# Minibinder design against a Sphingomonadales DUF3558 domain-containing protein

Target sequence: MSGCRVVQVTETIKLGMLSGLTLMLTACGGNDGATNTTAASGGAKTAAANTGWNPLDACITLGKDAAGEASGSPVTGAELSSVVEGTDATAAFSMCTFKLANGGQLMLLTREAPSPDATAESIEKSRTADGTLPPATDVPGLGRAAMWSDQTKGLQVFLDDTRYVSINYYGLPAGATGKNQAVAVAKKLL

Starting binder: SEVLEEFKDKFDEVMEYARKHGNPEAVEKILEDLYEMAENTDDEDEKYQLLNMYKDFLFILKQ

Modelled complex:
Amino acid sequence: MSGCRVVQVTETIKLGMLSGLTLMLTACGGNDGATNTTAASGGAKTAAANTGWNPLDACITLGKDAAGEASGSPVTGAELSSVVEGTDATAAFSMCTFKLANGGQLMLLTREAPSPDATAESIEKSRTADGTLPPATDVPGLGRAAMWSDQTKGLQVFLDDTRYVSINYYGLPAGATGKNQAVAVAKKLL
Amino acid sequence: SEVLEEFKDKFDEVMEYARKHGNPEAVEKILEDLYEMAENTDDEDEKYQLLNMYKDFLFILKQ
């Protein structure tokens, strides 16, 4: 009788909340003492925040478990860096470096533009880093556009009109490129 | 190594680029981290990978 809430109103509330809610049972741990504060005054800060996409926290956006699953190697550490709050005119972004038990690392950059900027021109320029690199190869079926570069061991994905990720593997065991793993990461972020 | 020399030659371009864009400190941090990683490996292919990531990040972060 977990009975945290009858608000288990089945359909409308379940949109996407369910996956994050498995841990919220801790908030209901004192379900008997359900303090008014757990939900109300402070709830917006923590609970509403956010499972899923946060361009200012690439580490939590993917998470250690998903990173390890996609990489085929457990994560032994994650470090968030380079956090930039965007403005009305500039993108927000952050980088997370996930250390892998196999000795390699996954570098995830999350970026969100303040308005739609995933134009055909921007996507094409990204393919070559505005002419400074050989063209990355399209990877179909991932977001609005995705492209893989052997030169960076990385996958760029325009998830939609404003959300972008760069997924780079570094230091993998000999013979591994990370392409399939990067695609698996991208699928978790779609 | 030859790849590290190319990083160094690009450094002035990077700094000029970072000054033109509104988040020079964060861009500089990412780029300095890539350079440090390149210094810390003996594998020339890894150094080239890091230099190429540097070029990608210069472009995408200038938005």

All structures and binding outcomes here are computed predictions, with no measured affinities behind them.

## Candidate 1

Does Phe57→Met/Ile60→Val hurt binding?

Result: Yes, predicted binding weakens, and the starting design remains the current lead. In the binder's third helix, Phe57 rests against the target's Met95 and Leu109, whereas Met57 only grazes Met95 and Ser166. Val60 keeps contact with target Tyr164 and adds Leu109. Losing the broad ring probably leaves this hydrophobic patch poorly covered.

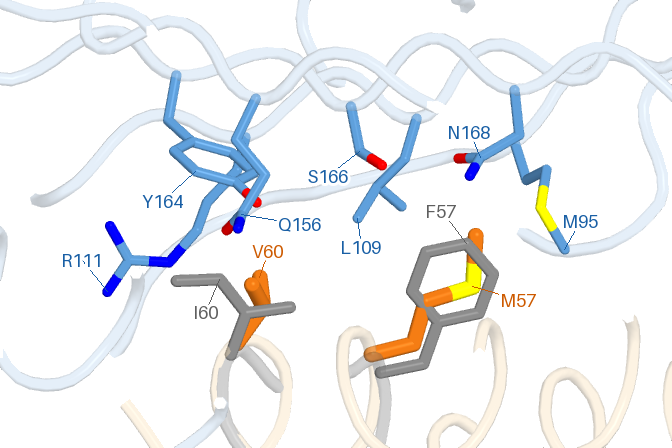
Phe57→Met/Ile60→Val near target Met95, Leu109 and Tyr164, with old side chains gray, new ones orange and target residues blue. Only one of the repeated predictions is pictured each time, with dashes for its possible hydrogen bonds; a bond that most other predictions lack is treated as absent in the text.

## Candidate 2

Is Lys29→Gln/Glu46→Leu favourable or unfavourable for binding?

Result: Unfavourable, by prediction. Glu46, in the third helix, lies against the target's Tyr170 and hydrogen-bonds to it. Leucine cannot make that bond and hardly reaches the ring. In the second helix, Gln29 gives up lysine's faint contact with target Ser82. The binder docks differently, perhaps for want of the polar anchor.

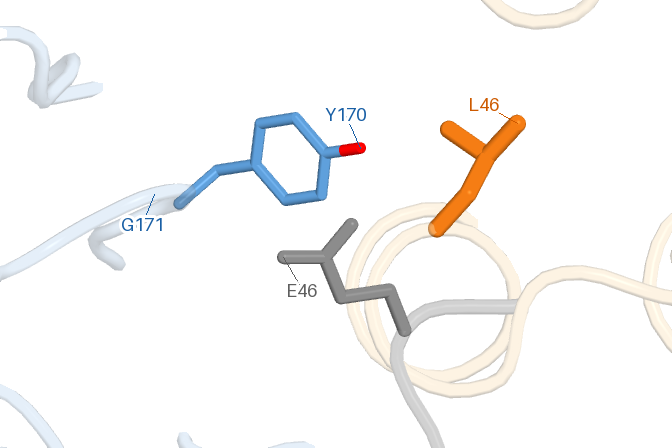
Glu46→Leu beside target Tyr170 and Gly171.

## Candidate 3

Does binding get worse or better with Asn52→Ile/Leu61→Phe?

Result: Most likely neither, so the current lead stays. Asn52 touches the target's Leu133 and Gln151 and bonds to the Gln151 backbone, while Ile52 meets Thr152 instead. Phe61 retains target Phe93 but loses Leu109. The binder's Glu46 loses its hydrogen bond, but new contacts, including binder Tyr17 with Asp130 and Leu34 with Met107, may compensate.

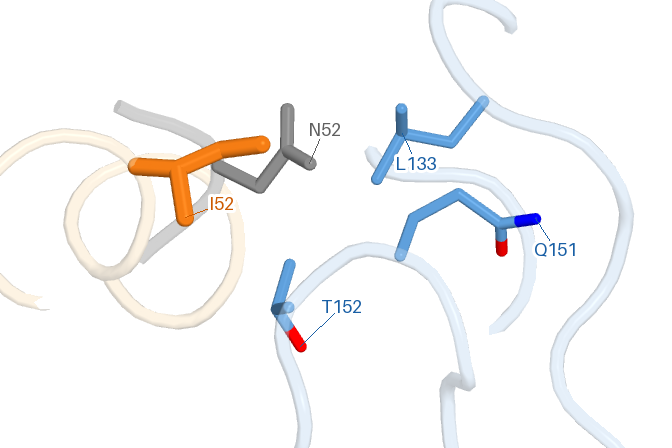
Asn52→Ile near target Leu133, Gln151 and Thr152.

## Candidate 4

Is the interaction likely to be reinforced by Asn23→Asp/Asp56→Leu?

Result: No, it is predicted to be undermined. Loop residue Asn23 brushes the target's Val84 and Thr90, but Asp23 has no lasting contact. In the third helix, Asp56 skims target residues including Ala129 and Gln156; Leu56 skims Leu109, Tyr164 and Ser166 instead. The whole binder sits differently, so neither mutation can be judged alone.

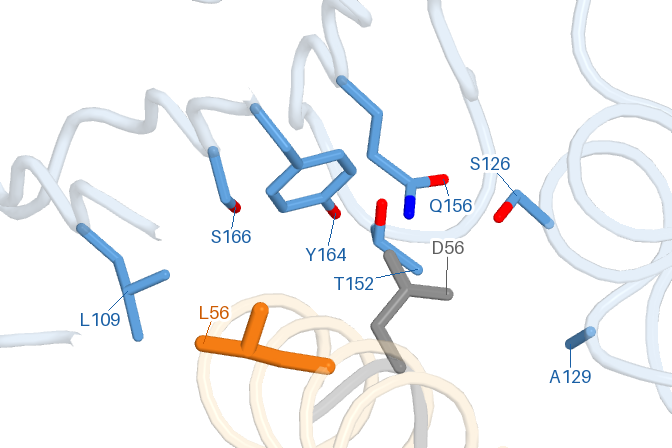
Asp56→Leu among target Leu109, Ala129, Gln156, Tyr164 and Ser166.

## Candidate 5

Does Phe7→Leu/Asp56→Leu hurt binding?

Result: No, it helps predicted binding, and this becomes the current lead. Position 7, in the first helix, has no stable target contact before or after. Leu56 now settles against the target's Ala129 and Gln156, which aspartate only skimmed. Binder His21, Tyr48 and Lys55 also gain contacts, with Thr90, Gln151 and Thr132 respectively.

A nonpolar side chain plausibly fills this space without the cost of burying a charge. Yet Leu56 also appears in candidate 4, so its value seems to depend on the accompanying mutation and the pose.

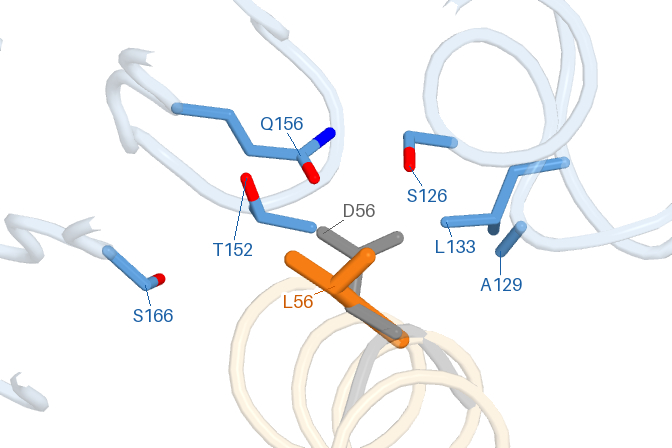
Asp56→Leu near target Ala129, Thr152 and Gln156.

## Candidate 6

Is Glu6→Ile/Ala26→Phe favourable or unfavourable?

Result: Strongly unfavourable in the prediction. Ala26, in the second helix, sits close to the target strand running from Ser82 to Val84. Phe26 makes no sustained contact, and the binder adopts another pose, with Ile6 on target Leu18 where Glu6 had grazed Thr132. A bulky ring may not fit beside that strand.

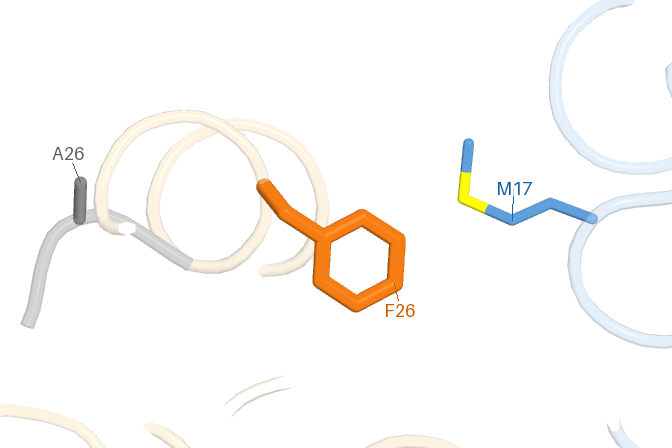
Ala26→Phe near target Met17, with the old binder superimposed on the new pose.

## Candidate 7

Does binding get worse or better with Glu28→Lys/Phe59→Tyr?

Result: Better, the prediction says, and both mutations pass into the current lead. Position 28, in the second helix, stays clear of the target. Tyr59 covers the same target residues as phenylalanine: Lys125, Ser126, Ala129 and Asp130. Binder Lys29 gains contact with Ser81, and Phe57 with Ser166.

Tyrosine's hydroxyl may suit this partly polar surface, or the charge reversal may act indirectly. The contacts do not settle which matters.

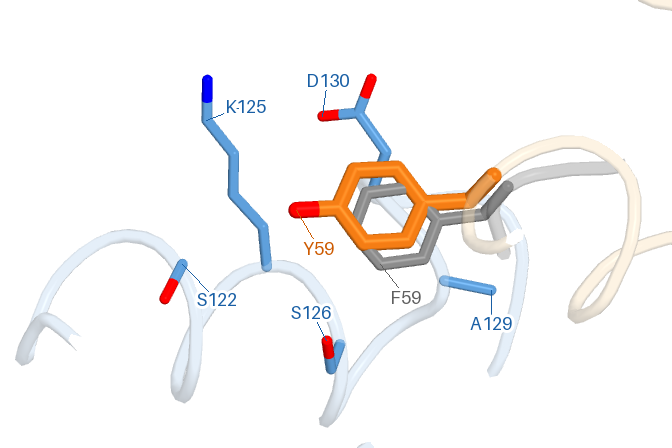
Phe59→Tyr against target Lys125, Ser126, Ala129 and Asp130.

## Candidate 8

Is the interaction likely to be reinforced by Lys29→Tyr/Gln63→Asp?

Result: No, it is predicted to be badly undermined. Tyr29 lies on the target's Ser82, where lysine lay on Ser81. At the binder's C-terminus, Asp63 replaces a backbone hydrogen bond to target Arg111 with a salt bridge. Meanwhile, binder Ala26 loses its backbone bond to Ser82 and His21 leaves Thr90. These losses may outweigh the new charge pair.

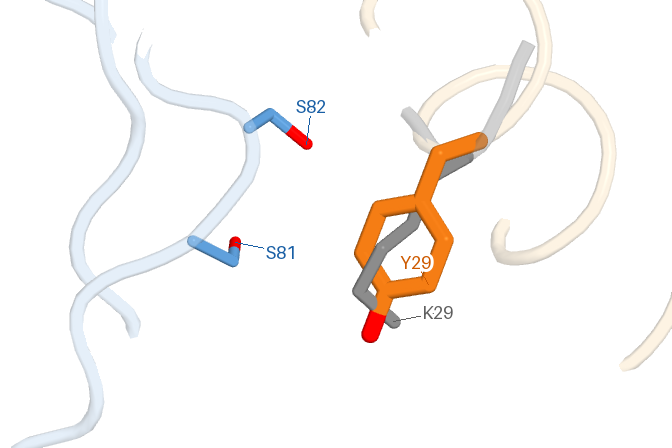
Lys29→Tyr beside target Ser81 and Ser82.

## Candidate 9

Does Gly22→Ile/Met53→Gln hurt binding?

Result: Yes, predicted binding falls sharply. Met53, midway along the third helix, nestles against the target's Met107, Thr152 and Asn168. Gln53 keeps Met107 and hydrogen-bonds to Ser166 and Asn168, but binder Glu46 loses its bond to Tyr170. The new bonds may not repay the cost of stripping water from an amide. Position 22 never engages the target, though replacing glycine could strain its loop.

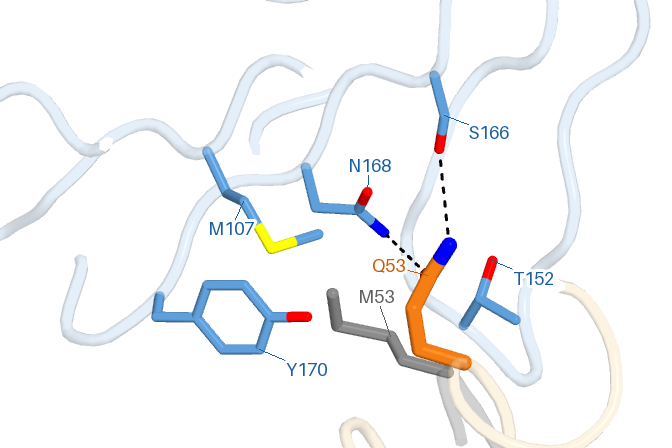
Met53→Gln among target Met107, Thr152, Ser166 and Asn168.

## Candidate 10

Is Lys55→Leu/Leu61→Asn favourable or unfavourable?

Result: Predicted to be very unfavourable. Lys55 spans the target's Thr132 and Leu133, while the shorter leucine reaches only Leu133. Leu61 leans on target Phe93, which Asn61 scarcely touches. Binder Leu56 and Phe57 each lose a contact too. Since phenylalanine at 61 is tolerated in candidate 3, this spot probably prefers a nonpolar side chain.

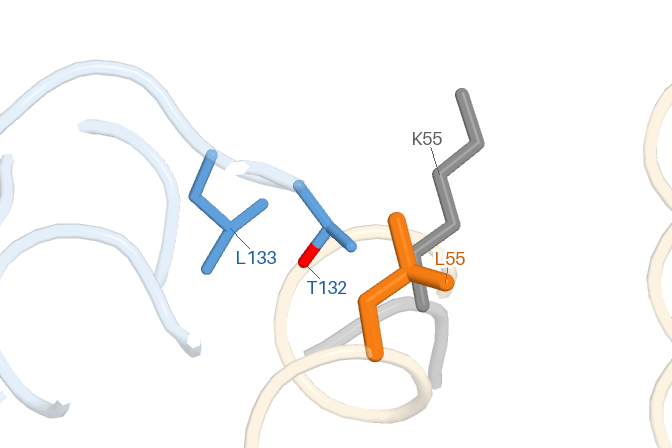
Lys55→Leu beside target Thr132 and Leu133, with the old binder superimposed on the new pose.

## Candidate 11

Does binding get worse or better with Gln49→Leu/Ile60→Ser?

Result: Much worse, most likely. Gln49, in the third helix, hydrogen-bonds to the target backbone at Thr152 and Tyr169. Leu49 still touches Thr152 and Lys153 but can make neither bond. Ser60 exchanges isoleucine's nonpolar contact with target Tyr164 for a hydrogen bond. Each mutation reverses its position's polarity, and either could account for the drop.

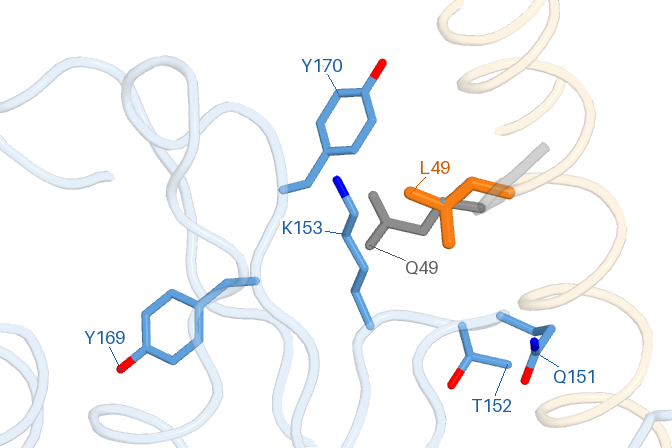
Gln49→Leu near target Thr152, Lys153 and Tyr169.

## Candidate 12

Is the interaction likely to be reinforced by Tyr48→Gly/Leu56→Met?

Result: No, it is expected to stay about the same, and the current lead is kept. Gly48 gives up most of tyrosine's contact with the target's Gln151. Met56 retains target Gln156 and trades Ala129 for Thr152. Unless the effects cancel, the ring at 48 is dispensable and position 56 accepts either nonpolar side chain.

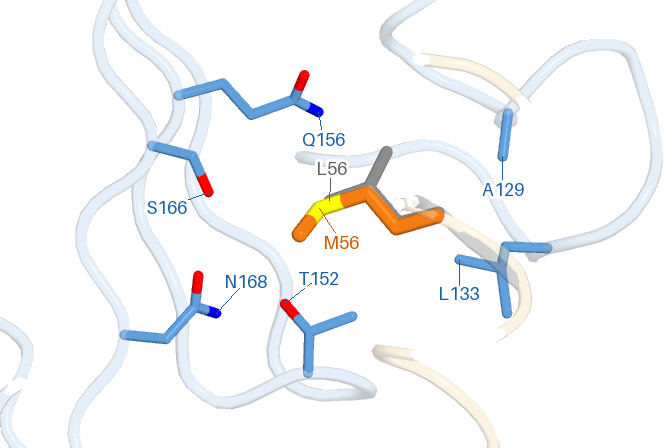
Leu56→Met near target Ala129, Thr152 and Gln156, with the old binder superimposed on the new pose.

## Candidate 13

Does Asn52→Thr/Tyr59→Leu hurt binding?

Result: Yes, the predicted loss is large. Thr52 preserves asparagine's contacts, including the bond to the target's Gln151 backbone, and adds Thr152. Leu59 keeps target Lys125, Ser126 and Ala129 but loses Asp130. The pose shifts, separating binder Met53 from Met107 and breaking Glu46's bond to Tyr170. A broad ring at 59 may help hold the helix in place.

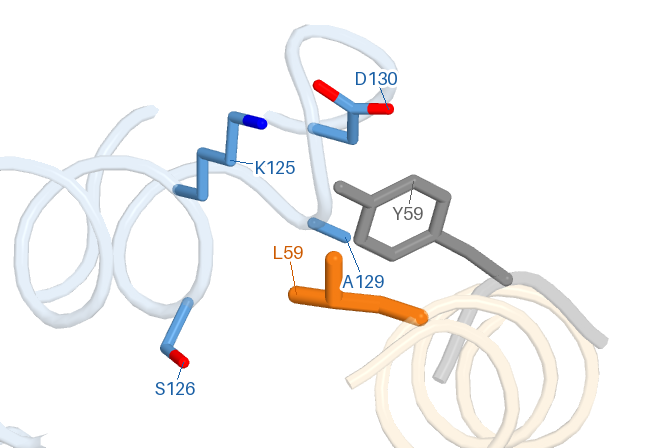
Tyr59→Leu near target Lys125, Ser126, Ala129 and Asp130, with the old binder superimposed on the new pose.

## Candidate 14

Is Glu46→Ala/Ile60→Val favourable or unfavourable?

Result: Unfavourable, as modelled. Ala46 still touches the target's Tyr170 but cannot hydrogen-bond to it, and the smaller Val60 stays on Tyr164. Binder Ala26 and Lys29 lose their hold on target Ser82 and Ser81, and Leu56 leaves Ala129. Trimming both ends of the third helix's binding face seems to loosen the wider fit.

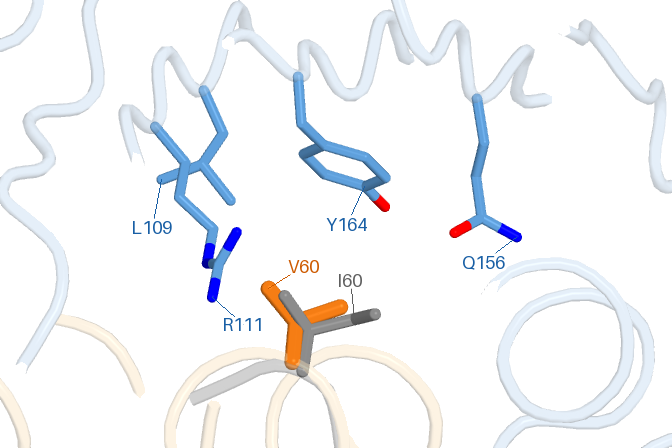
Ile60→Val near target Leu109 and Tyr164, with the old binder superimposed on the new pose.

## Candidate 15

Does binding get worse or better with Glu46→Met/Met53→Leu?

Result: Worse, by prediction. Met46 lies against the target's Tyr170 without glutamate's hydrogen bond. Leu53 keeps target Asn168 but loses Met107 and Thr152, although binder Leu34 picks up Met107. Being hydrophobic may not suffice at 53, where methionine's long, flexible chain reaches partners that branched leucine misses.

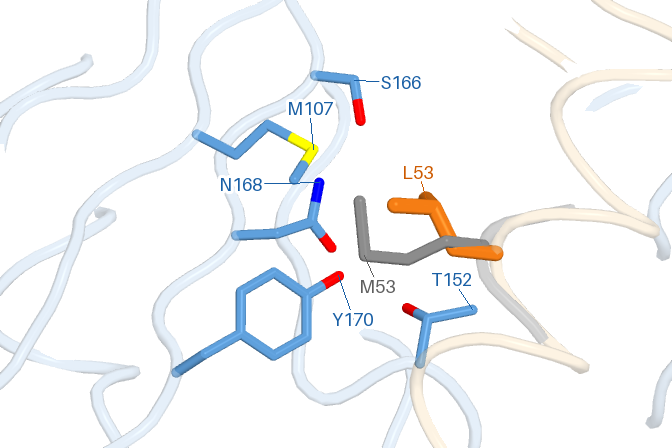
Met53→Leu near target Met107, Thr152 and Asn168, with the old binder superimposed on the new pose.

## Candidate 16

Is the interaction likely to be reinforced by Glu46→Leu/Gln49→Leu?

Result: No, it is predicted to be severely weakened. The hydrogen bonds to the target's Tyr170 and to its backbone at Thr152 and Tyr169 all disappear. Leu46 only brushes Tyr170, and Leu49 moves to target Met107. The pose shifts, and binder His21, Ala26 and Lys29 lose contacts, suggesting that the polar pair helps position the whole binder.

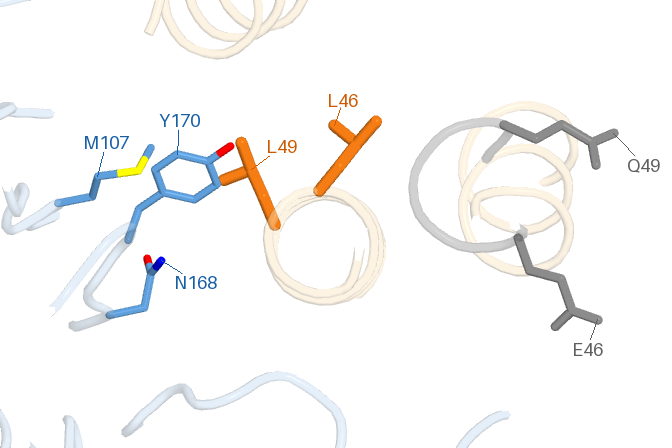
Glu46→Leu/Gln49→Leu near target Met107, Asn168 and Tyr170, with the old binder superimposed on the new pose.

## Candidate 17

Does Ile30→Val/Tyr59→His hurt binding?

Result: Yes, predicted binding declines, so the current lead stands. Val30, in the second helix, still meets the target's Ser82. His59 keeps tyrosine's partners and adds a hydrogen bond to target Ser126. However, binder Lys29 loses Ser81 and Phe57 loses Ser166. The smaller side chains may fit less snugly, though their own contacts do not explain the decline.

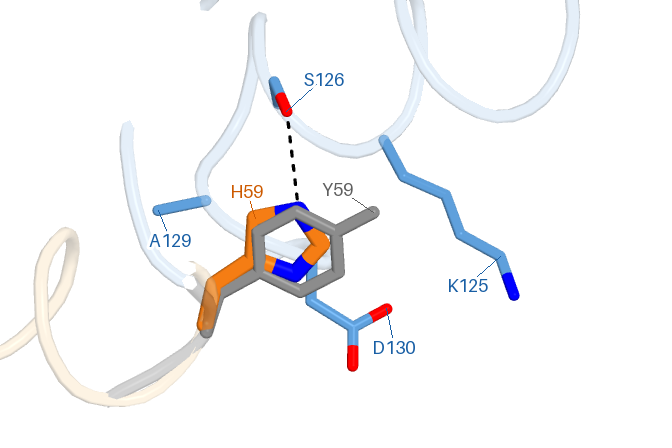
Tyr59→His against target Lys125, Ser126, Ala129 and Asp130, with the old binder superimposed on the new pose.

## The final design

The best design is candidate 7, which carries Phe7→Leu/Glu28→Lys/Asp56→Leu/Phe59→Tyr. It is predicted to bind far better than the starting design, and its interface is modelled with confidence.

Final binder: SEVLEELKDKFDEVMEYARKHGNPEAVKKILEDLYEMAENTDDEDEKYQLLNMYKLFLYILKQ

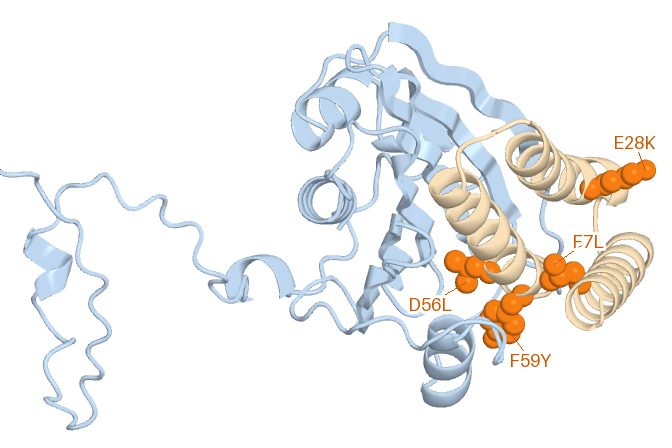
The whole final complex, with the target pale blue, the binder pale orange and the mutated side chains as orange spheres.

## What this target wants from a binder

The binder's third helix carries most of the interface. Because mutations come in pairs, preferences at single positions are inferences.

At one end of that helix, the predictions favour polar anchors: Glu46 for the target's Tyr170, and Gln49 for the target backbone at Thr152 and Tyr169. Every candidate that replaces either fares worse, although candidate 3 suggests that losing the Glu46 bond can be offset.

Further along, they favour nonpolar side chains with enough reach: Met53 against target Met107, leucine or methionine at 56 near Gln156, Phe57 over Met95 and Leu109, Ile60 on Tyr164, and leucine or phenylalanine at 61 on Phe93. Position 59 does best with a large aromatic ring, tyrosine in the final design, across the target surface from Lys125 to Asp130. In the second helix, small Ala26, with Lys29 and Ile30, suits the target strand around Ser81 and Ser82.

The predictions argue against bulk at 26, nonpolar replacements at 46 and 49, polar ones at 53, 60 and 61, and smaller side chains at 57, 59 and 60. They also discourage pursuing an extra hydrogen bond or salt bridge at the expense of the surrounding fit.